# Shaping an antibody against Rothia cysteine methyltransferase

This site on cysteine methyltransferase from Rothia poses a mixed chemical problem. Its largely helical surface places charged side chains beside hydrophobic ones, so an antibody Fv must cover nonpolar patches without leaving buried charges unpaired. All structures and binding outcomes here are computed, and none has been checked by experiment.

Target: MDDVRVERVLRAVECIPDGSVATYGDIGNVTGESARVIGRVLALWGSTVPWWRVCNSKGEIPGHSAEALELWLADKLPIKAHGSLKLVECRVNVAALKDQVATVLDALESN

Starting Fv: VH: QVQLQESGPGLVKPSETLSLTCTVSGFWVSPTHWHWVRQAPGKGLEWLGVIKLNGRTYYNTPFTSRLTISVDTSKNQFSLKLSSVTAADTAVYYCAREMIGELEHWGQGTLVTVSS VL: EIVLTQSPDFQSVTPKEKVTITCRASQSFSLLLHWYQQKPDQSPKLLIKHVSTLASGIPSRFSGSGSGTDFTLTINSLEAEDAATYYCQQSYLSPWTFGQGTKLEIK

Predicted structure:
């Protein structure tokens, strides 16, 4: 996977507002990548971005449950009693995110 | 071709605030992450901190109480302020642009001497 | 904090020889390890990004490898212009850190 595609994904995740989360599919929609590719990019490259704001459709980050929970609490994100995110209460507006990300990515690519 | 240029006073008195500006050309400052790195004479590179595209800042542990990094998008610049300086803060200061964790573009560096 | 320890601190090398510089991390990570070259009175220049990818414009005699805690920069046929100080840097965990540097001189 080339650097441009990786950077696009990482910058999209950076654009998720405080108090909001996105699904892997949401970021895929924003970047033109599959949800599987989003998951792989975050696993390999994502340590420097708010990866805990990206979850599956159940509001979970498999393999990182304990670490994610601590970061969600620090980020004041809404959590169900069993420890997953209440997506209905914090899911990002995907269209607005897509517009913001497009502006950022156009500025990066115009150089 | 991205170009970075540090500017600011080369001499700062102890206990005062060191203030530097990095002017960015060939690229917009708002869509990426900008770092400050310093190098004391004859020593290695020391990461100071970053301002990310969302305005969040992260600072190296010794500097969390003294360091401020900020962006001025209207001037296409980002800045460093380091308060309460001592002789130990004498160094060449570099600004740099991050790509994917690596610092691909660097300014030429500016020497700041802390002396009475 | 991830501490990066380079070896050797200093090496005097004959032109056209192979040079190996190591960077050992205090904890394991992958991919976010980079190498810089710095000549006297110059800014650092990116050589290798993400362990093994050459940066733009870098000669193919430079290569990088490694995983876990052990990373290596290799210069396969040293040129006179390669006399410089070399730094590894990690961006896996904040705070970002540099190795202490390895100075290469030409005999």
């Amino acid at each position: 996977m080339d650097d441009v595609r990786v950077e696009r994904v990482l910058r999209a995740v950076e654009c998720i507002p405080d108090g909001s989360v996105a699904t892997y599919g949401d970021i895929g929609n924003v970047t033109g990548e599959s949800a599987r590719v989003i998951g792989r990019v975050l696993a390999l490259w994502g340590s420097t971005v708010p990866w805990w704001r990206v979850c599956n459709s159940k509001g979970e980050i498999p393999g990182h449950s304990a670490e994610a929970l601590e970061l969600w609490l620090a980020d004041k994100l809404p959590i169900k009693a069993h420890g997953s995110l209440k997506l209905v209460e914090c899911r990002v507006n995907v269209a607005a995110l897509k517009d913001q990300v497009a502006t950022v990515l156009d500025a990066l690519e115009s150089n | 071709q991205v170009q970075l240029q540090e500017s600011g006073p080369g001499l700062v008195k102890p206990s005062e605030t060191l203030s530097l500006t990095c002017t960015v050309s060939g690229f917009w400052v708002s869509p990426t992450h900008w770092h400050w790195v310093r190098q004391a004479p004859g020593k290695g590179l020391e990461w100071l901190g970053v301002i990310k595209l969302n305005g969040r800042t992260y600072y190296n542990t010794p500097f969390t109480s003294r360091l401020t990094i900020s962006v001025d998008t209207s001037k296409n610049q980002f800045s460093l302020k380091l308060s309460s300086v001592t002789a130990a803060d004498t160094a060449v200061y570099y600004c740099a642009r991050e790509m994917i964790g690596e610092l691909e573009h660097w300014g030429q560096g500016t020497l700041v001497t802390v002396s009475s | 904090e991830i501490v990066l320890t380079q070896s050797p601190d200093f090496q005097s090398v004959t032109p056209k020889e192979k040079v190996t510089i190591t960077c050992r991390a205090s904890q394991s990570f992958s991919l976010l390890l980079h190498w810089y070259q710095q000549k006297p009175d110059q800014s650092p220049k990116l050589l290798i990004k993400h362990v093994s990818t050459l940066a733009s414009g870098i000669p193919s005699r430079f290569s990088g490898s490694g995983s876990g805690t052990d990373f290596t920069l290799t210069i396969n046929s040293l040129e006179a212009e390669d006399a410089a100080t070399y730094y590894c840097q990690q961006s896996y965990l904040s705070p970002w850190t540099f190795g202490q540097g390895t100075k290469l001189e030409i005999k």

Numbering is sequential along each chain. Antibody residues carry VH or VL, and all others belong to the target.

## VH P31->I / VL L32->E

This pair is predicted to be very harmful. In the starting design, VH P31 rests against target V104, A107 and L108, and VL L32 against W45. The mutant cannot be placed reliably. A carboxylate beside the tryptophan may be costly, but the two effects are not separated.

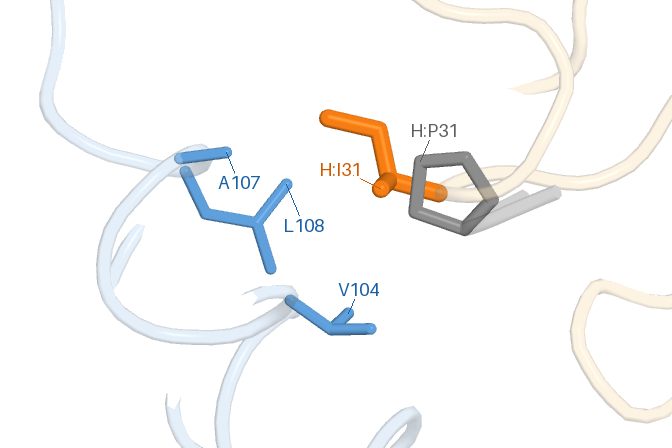
VH P31->I near target V104, A107 and L108, with the old side chain gray, the new one orange and target residues blue. In every panel, a dashed line is a polar contact in that particular model; the text follows the consensus of the predictions, so the two can differ.

## VH F27->W / VH M99->D

Together these mutations give a large predicted loss. VH F27 originally lies against target L108 and N111, while the VH M99 backbone hydrogen-bonds to R11. With no dependable model of the mutant complex, ring bulk and added charge both remain possible causes.

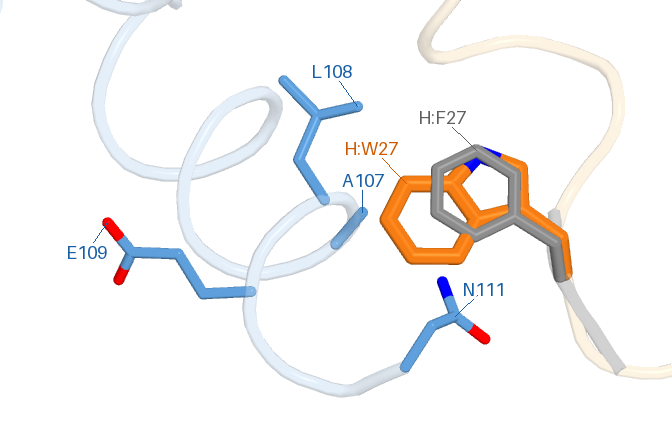
VH F27->W, overlaid on the earlier pose, near target A107, L108, E109 and N111.

## VH F27->Y / VL K49->Y

The two tyrosines are predicted to impair binding severely. One adds a hydroxyl to the ring beside target L108, and the other removes the framework lysine that pairs with D3. Losing that salt bridge plausibly matters, although the mutant's contacts are uncertain.

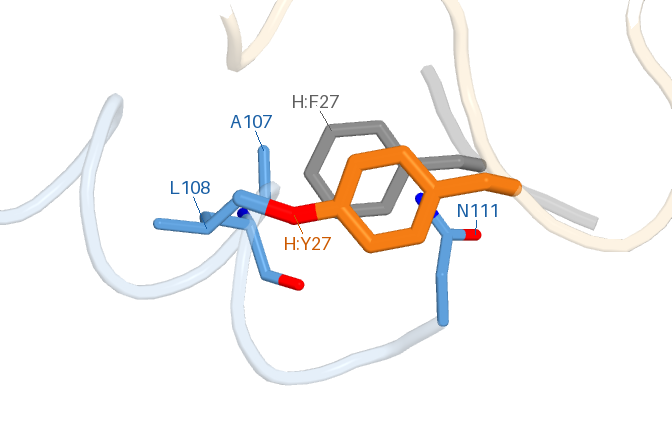
VH F27->Y beside target A107, L108 and N111.

## VH N54->Y / VH I100->Y

The modelled interface deteriorates sharply. VH N54 only grazes target E14, whereas VH I100 nestles among D3, V6, E7 and W45. A tyrosine may not fit that space, but no trustworthy pose is available to show it.

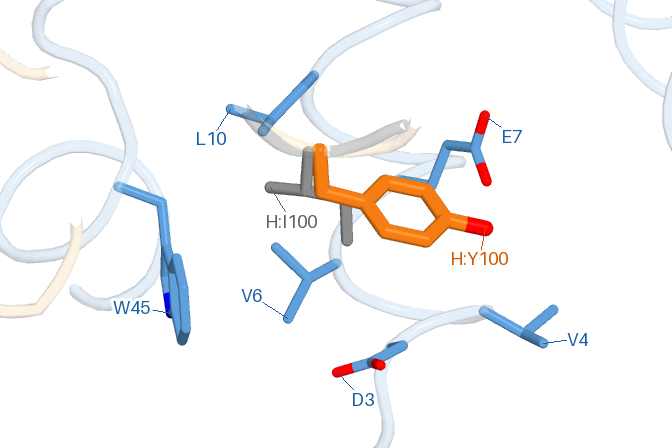
VH I100->Y, overlaid on the earlier pose, among target D3, V6, E7 and W45.

## VH F27->D / VH R97->A

A large loss is predicted, with no clear binding arrangement. The mutant gives up the ring against target L108 and a positive charge at the fringe of E7. A more negative binder may suit this acidic neighbourhood poorly.

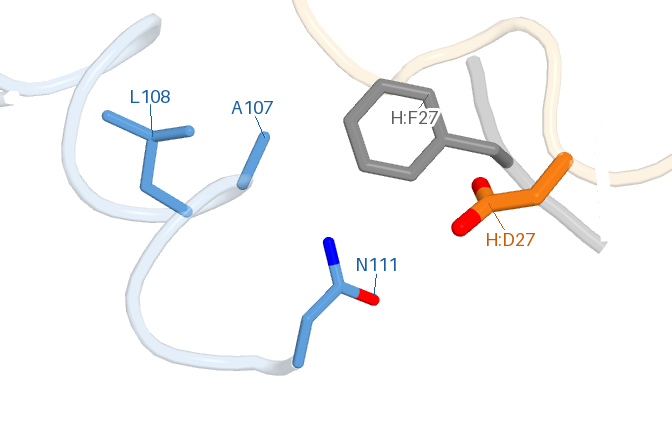
VH F27->D beside target A107, L108 and N111.

## VH F27->T / VH T32->K

This pair is predicted to improve binding and becomes the best design so far. VH T27 hydrogen-bonds to target N111 but no longer covers L108. VH K32 trades the threonine's hydrogen bond to R11 for a salt bridge with E7 and packing against L108. Lysine can do both because its charge tips a long hydrocarbon chain.

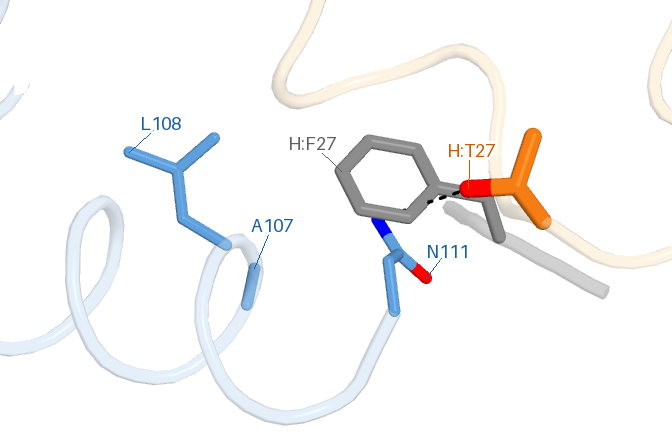
VH F27->T beside target A107, L108 and N111.

## VH L53->H / VH E102->Y

These mutations bring a predicted gain, and both are carried forward. VH H53 keeps the leucine's contact with target R11 and adds a hydrogen bond to E14. VH Y102 hydrogen-bonds to D3, where the glutamate had no stable partner. Either donor could help against these acids. Meanwhile, target E7 switches its salt bridge from VH K32 to VH R97.

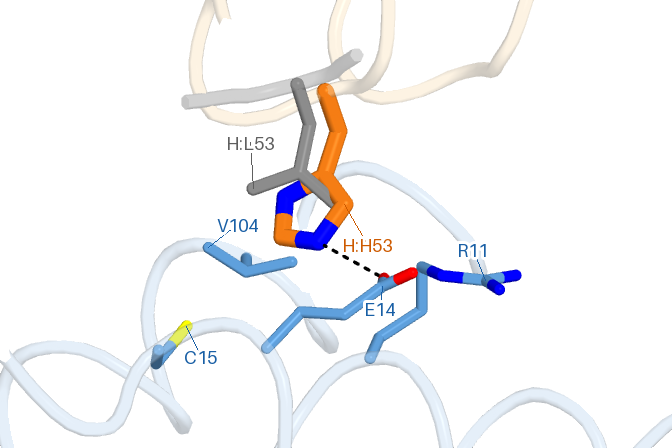
VH L53->H among target R11, E14, C15 and V104.

## VH H33->A / VH K52->R

The combination is predicted to be harmful. Alanine removes the histidine's light contact with target R11 and E14. VH R52 retains the salt bridge to E14, but loses the lysine's hydrogen bond to the T48 backbone and approaches R11, suggesting charge repulsion.

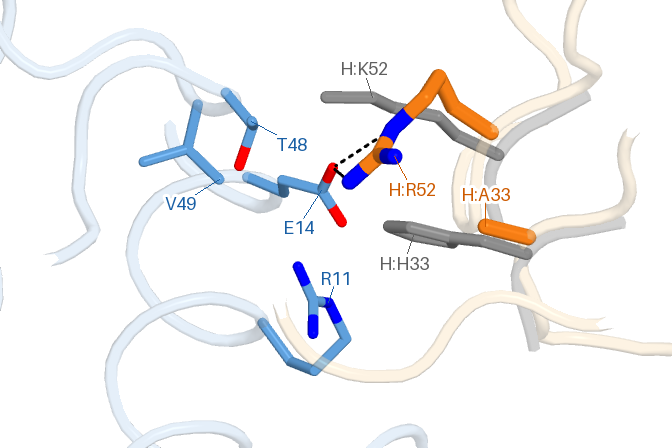
VH H33->A / VH K52->R near target R11, E14 and T48.

## VH N54->L / VL L31->R

Here the modelled interface deteriorates. VH L54 gains contact with target C15, but VL R31 touches only L44, where leucine also covered W45. VL L32 loses W45 too, so uncovering the tryptophan may outweigh the new contact.

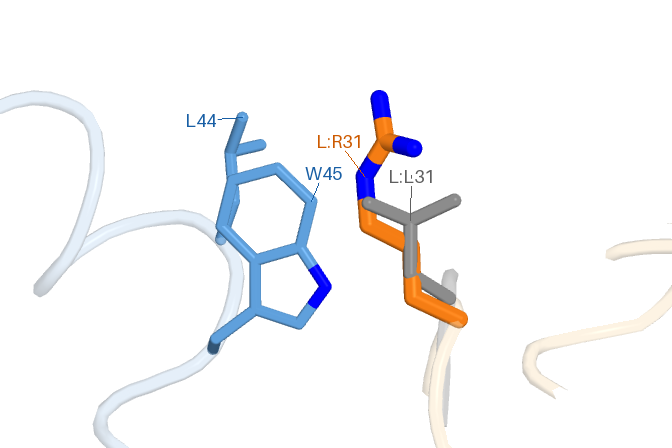
VL L31->R beside target L44 and W45.

## VH R97->H / VL K49->E

This mutant shows a large predicted loss. The replaced residues form salt bridges with target E7 and D3, respectively. No reliable pose emerges, but histidine is mostly neutral and glutamate would be expected to repel D3.

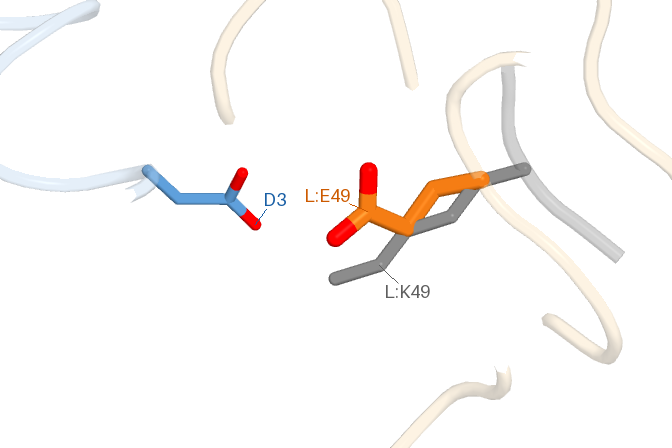
VL K49->E beside target D3.

## VH T27->F

Restoring phenylalanine is predicted to be helpful, and it is kept. The threonine by now only brushes target N111, whereas the ring lies against both L108 and N111. VH K32 also regains E7 from VH R97. This single mutation suggests that the earlier gain from VH F27->T / VH T32->K came from the lysine, although the background has since changed.

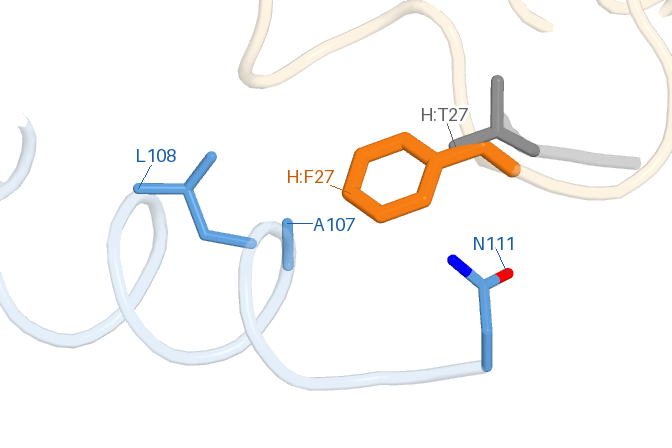
VH T27->F beside target A107, L108 and N111.

## VH R56->N / VH M99->K

These changes are predicted to impair binding. VH N56 loses the arginine's salt bridge to target D18. VH K99 makes a backbone hydrogen bond to R11 but gives up the methionine's packing against D3, V4 and E7. Placing a lysine near acids does not guarantee a salt bridge.

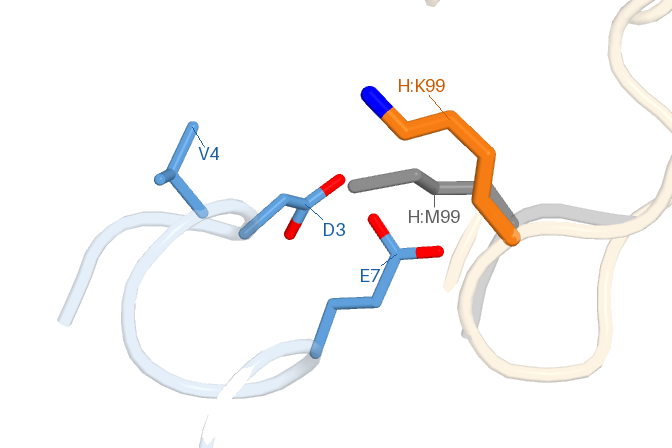
VH M99->K near target D3, V4 and E7.

## VH R56->Y / VH Y102->V

The predicted loss is large. VH Y56 replaces the salt bridge to target D18 with a hydrogen bond, and the short VH V102 loses contact with D3. Removing a positive charge from beside target R53 apparently does not compensate.

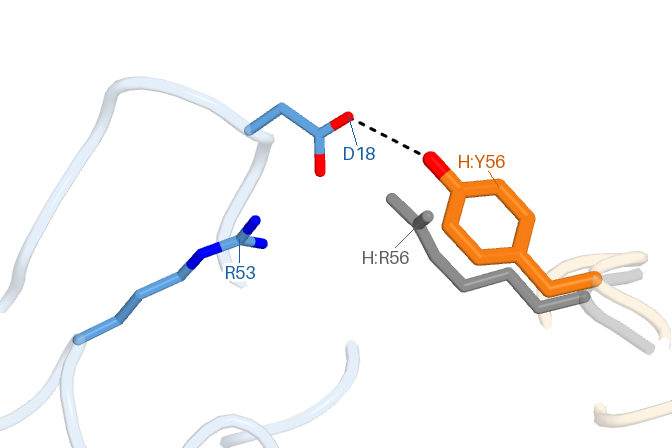
VH R56->Y near target D18 and R53.

## VH P31->I / VL H50->V

The modelled interface improves, making this the best design so far. VH I31 keeps the backbone hydrogen bond to target R11 and extends the packing on A107 and L108 to V104. VL V50 retains little of the histidine's contact with W45. Fuller hydrophobic coverage by isoleucine is a plausible, though not isolated, cause. Its presence here also points to VL L32->E as the likelier problem in the first mutant.

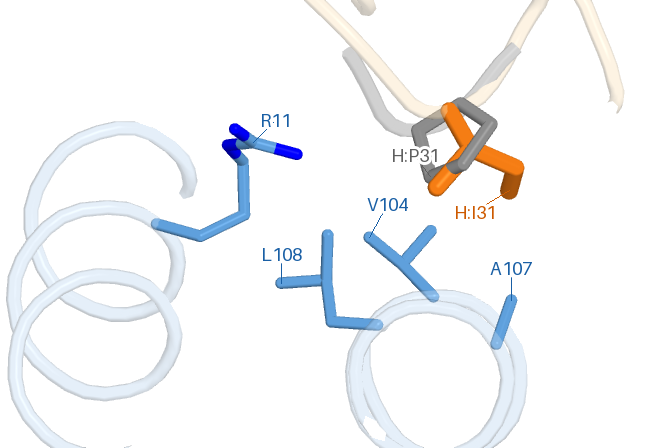
VH P31->I among target R11, V104, A107 and L108.

## VH K32->F / VH Y102->A

This pair is predicted to be very harmful. VH F32 still touches target L108 but cannot reproduce the lysine's salt bridge to E7 or hydrogen bond to N111. VH A102 loses D3, which now lies near the like-charged VH E104. Packing alone seems a poor substitute for these polar partners.

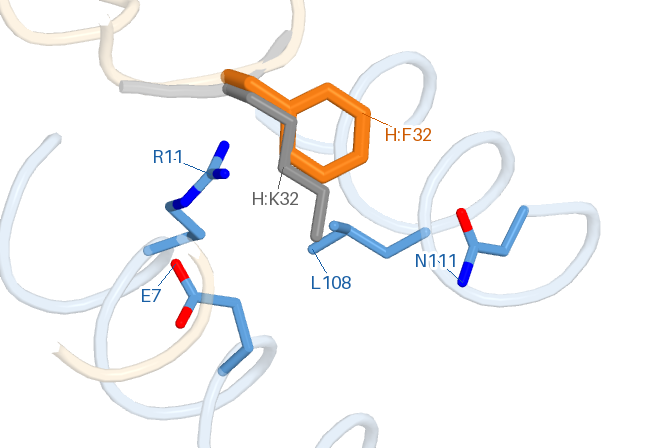
VH K32->F among target E7, R11, L108 and N111.

## VH F27->L / VL S91->A

The result is a predicted loss. VH F27 at this stage meets target S110 and N111, while leucine reaches only N111, and nearby VH W28 and VH I31 lose some packing. VL position 91 makes only marginal contact before and after, so the VH mutation seems the likelier cause.

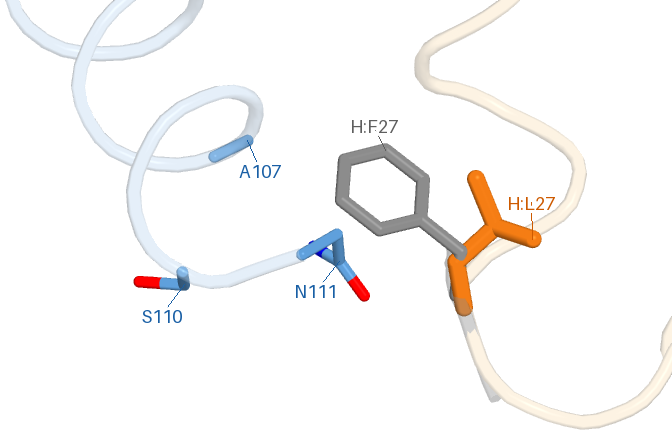
VH F27->L beside target A107, S110 and N111.

## VH Y102->N / VL Y92->F

Binding is predicted to be severely impaired, and the mutant has no dependable pose. VH Y102 normally packs against and hydrogen-bonds to target D3, which asparagine may be too short to reach. VL Y92 engages S47 through packing and a backbone hydrogen bond, both of which phenylalanine could in principle keep.

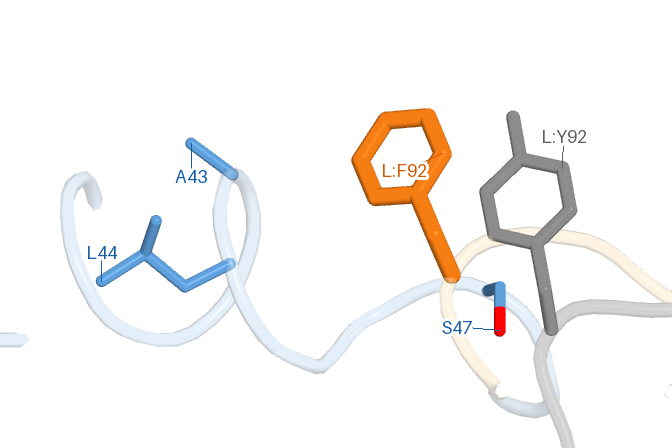
VL Y92->F near target A43, L44 and S47.

## The design and its target

The best design overall carries VH P31->I / VH T32->K / VH L53->H / VH E102->Y / VL H50->V. It shows a large predicted gain over the start, with a confidently modelled interface.

Its sequence: VH: QVQLQESGPGLVKPSETLSLTCTVSGFWVSIKHWHWVRQAPGKGLEWLGVIKHNGRTYYNTPFTSRLTISVDTSKNQFSLKLSSVTAADTAVYYCAREMIGYLEHWGQGTLVTVSS VL: EIVLTQSPDFQSVTPKEKVTITCRASQSFSLLLHWYQQKPDQSPKLLIKVVSTLASGIPSRFSGSGSGTDFTLTINSLEAEDAATYYCQQSYLSPWTFGQGTKLEIK

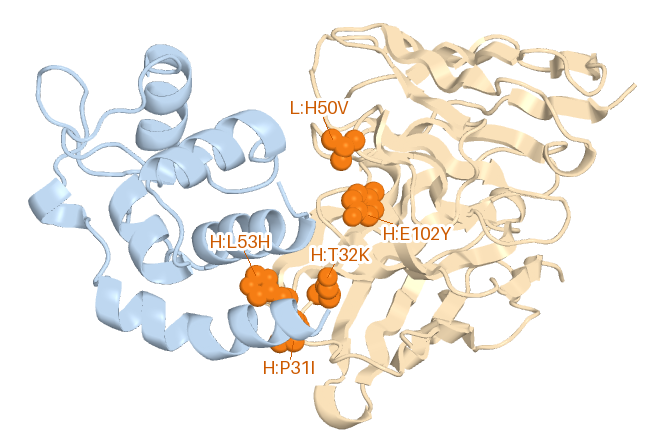
The whole complex, with the target pale blue, the binder pale orange and side chains that differ from the start as orange spheres.

The predictions favor partners for the target's acids: VL K49 and VH Y102 at D3, VH K32 at E7, VH K52 at E14 and VH R56 at D18. They also favor nonpolar coverage, with VH I31 against V104, A107 and L108, VH M99 along D3, V4 and E7, and VH I100, VL L31 and VL L32 around L44 and W45. Histidine suits VH position 53, beside R11 and C15, and phenylalanine suits VH position 27. Only the preference for phenylalanine over threonine is tested alone, and the rest is inferred from paired mutations.

The models argue against charged residues beside target W45, a glutamate facing D3, an arginine crowding R11, a bulky ring at VH position 100 and a short side chain at VH position 102.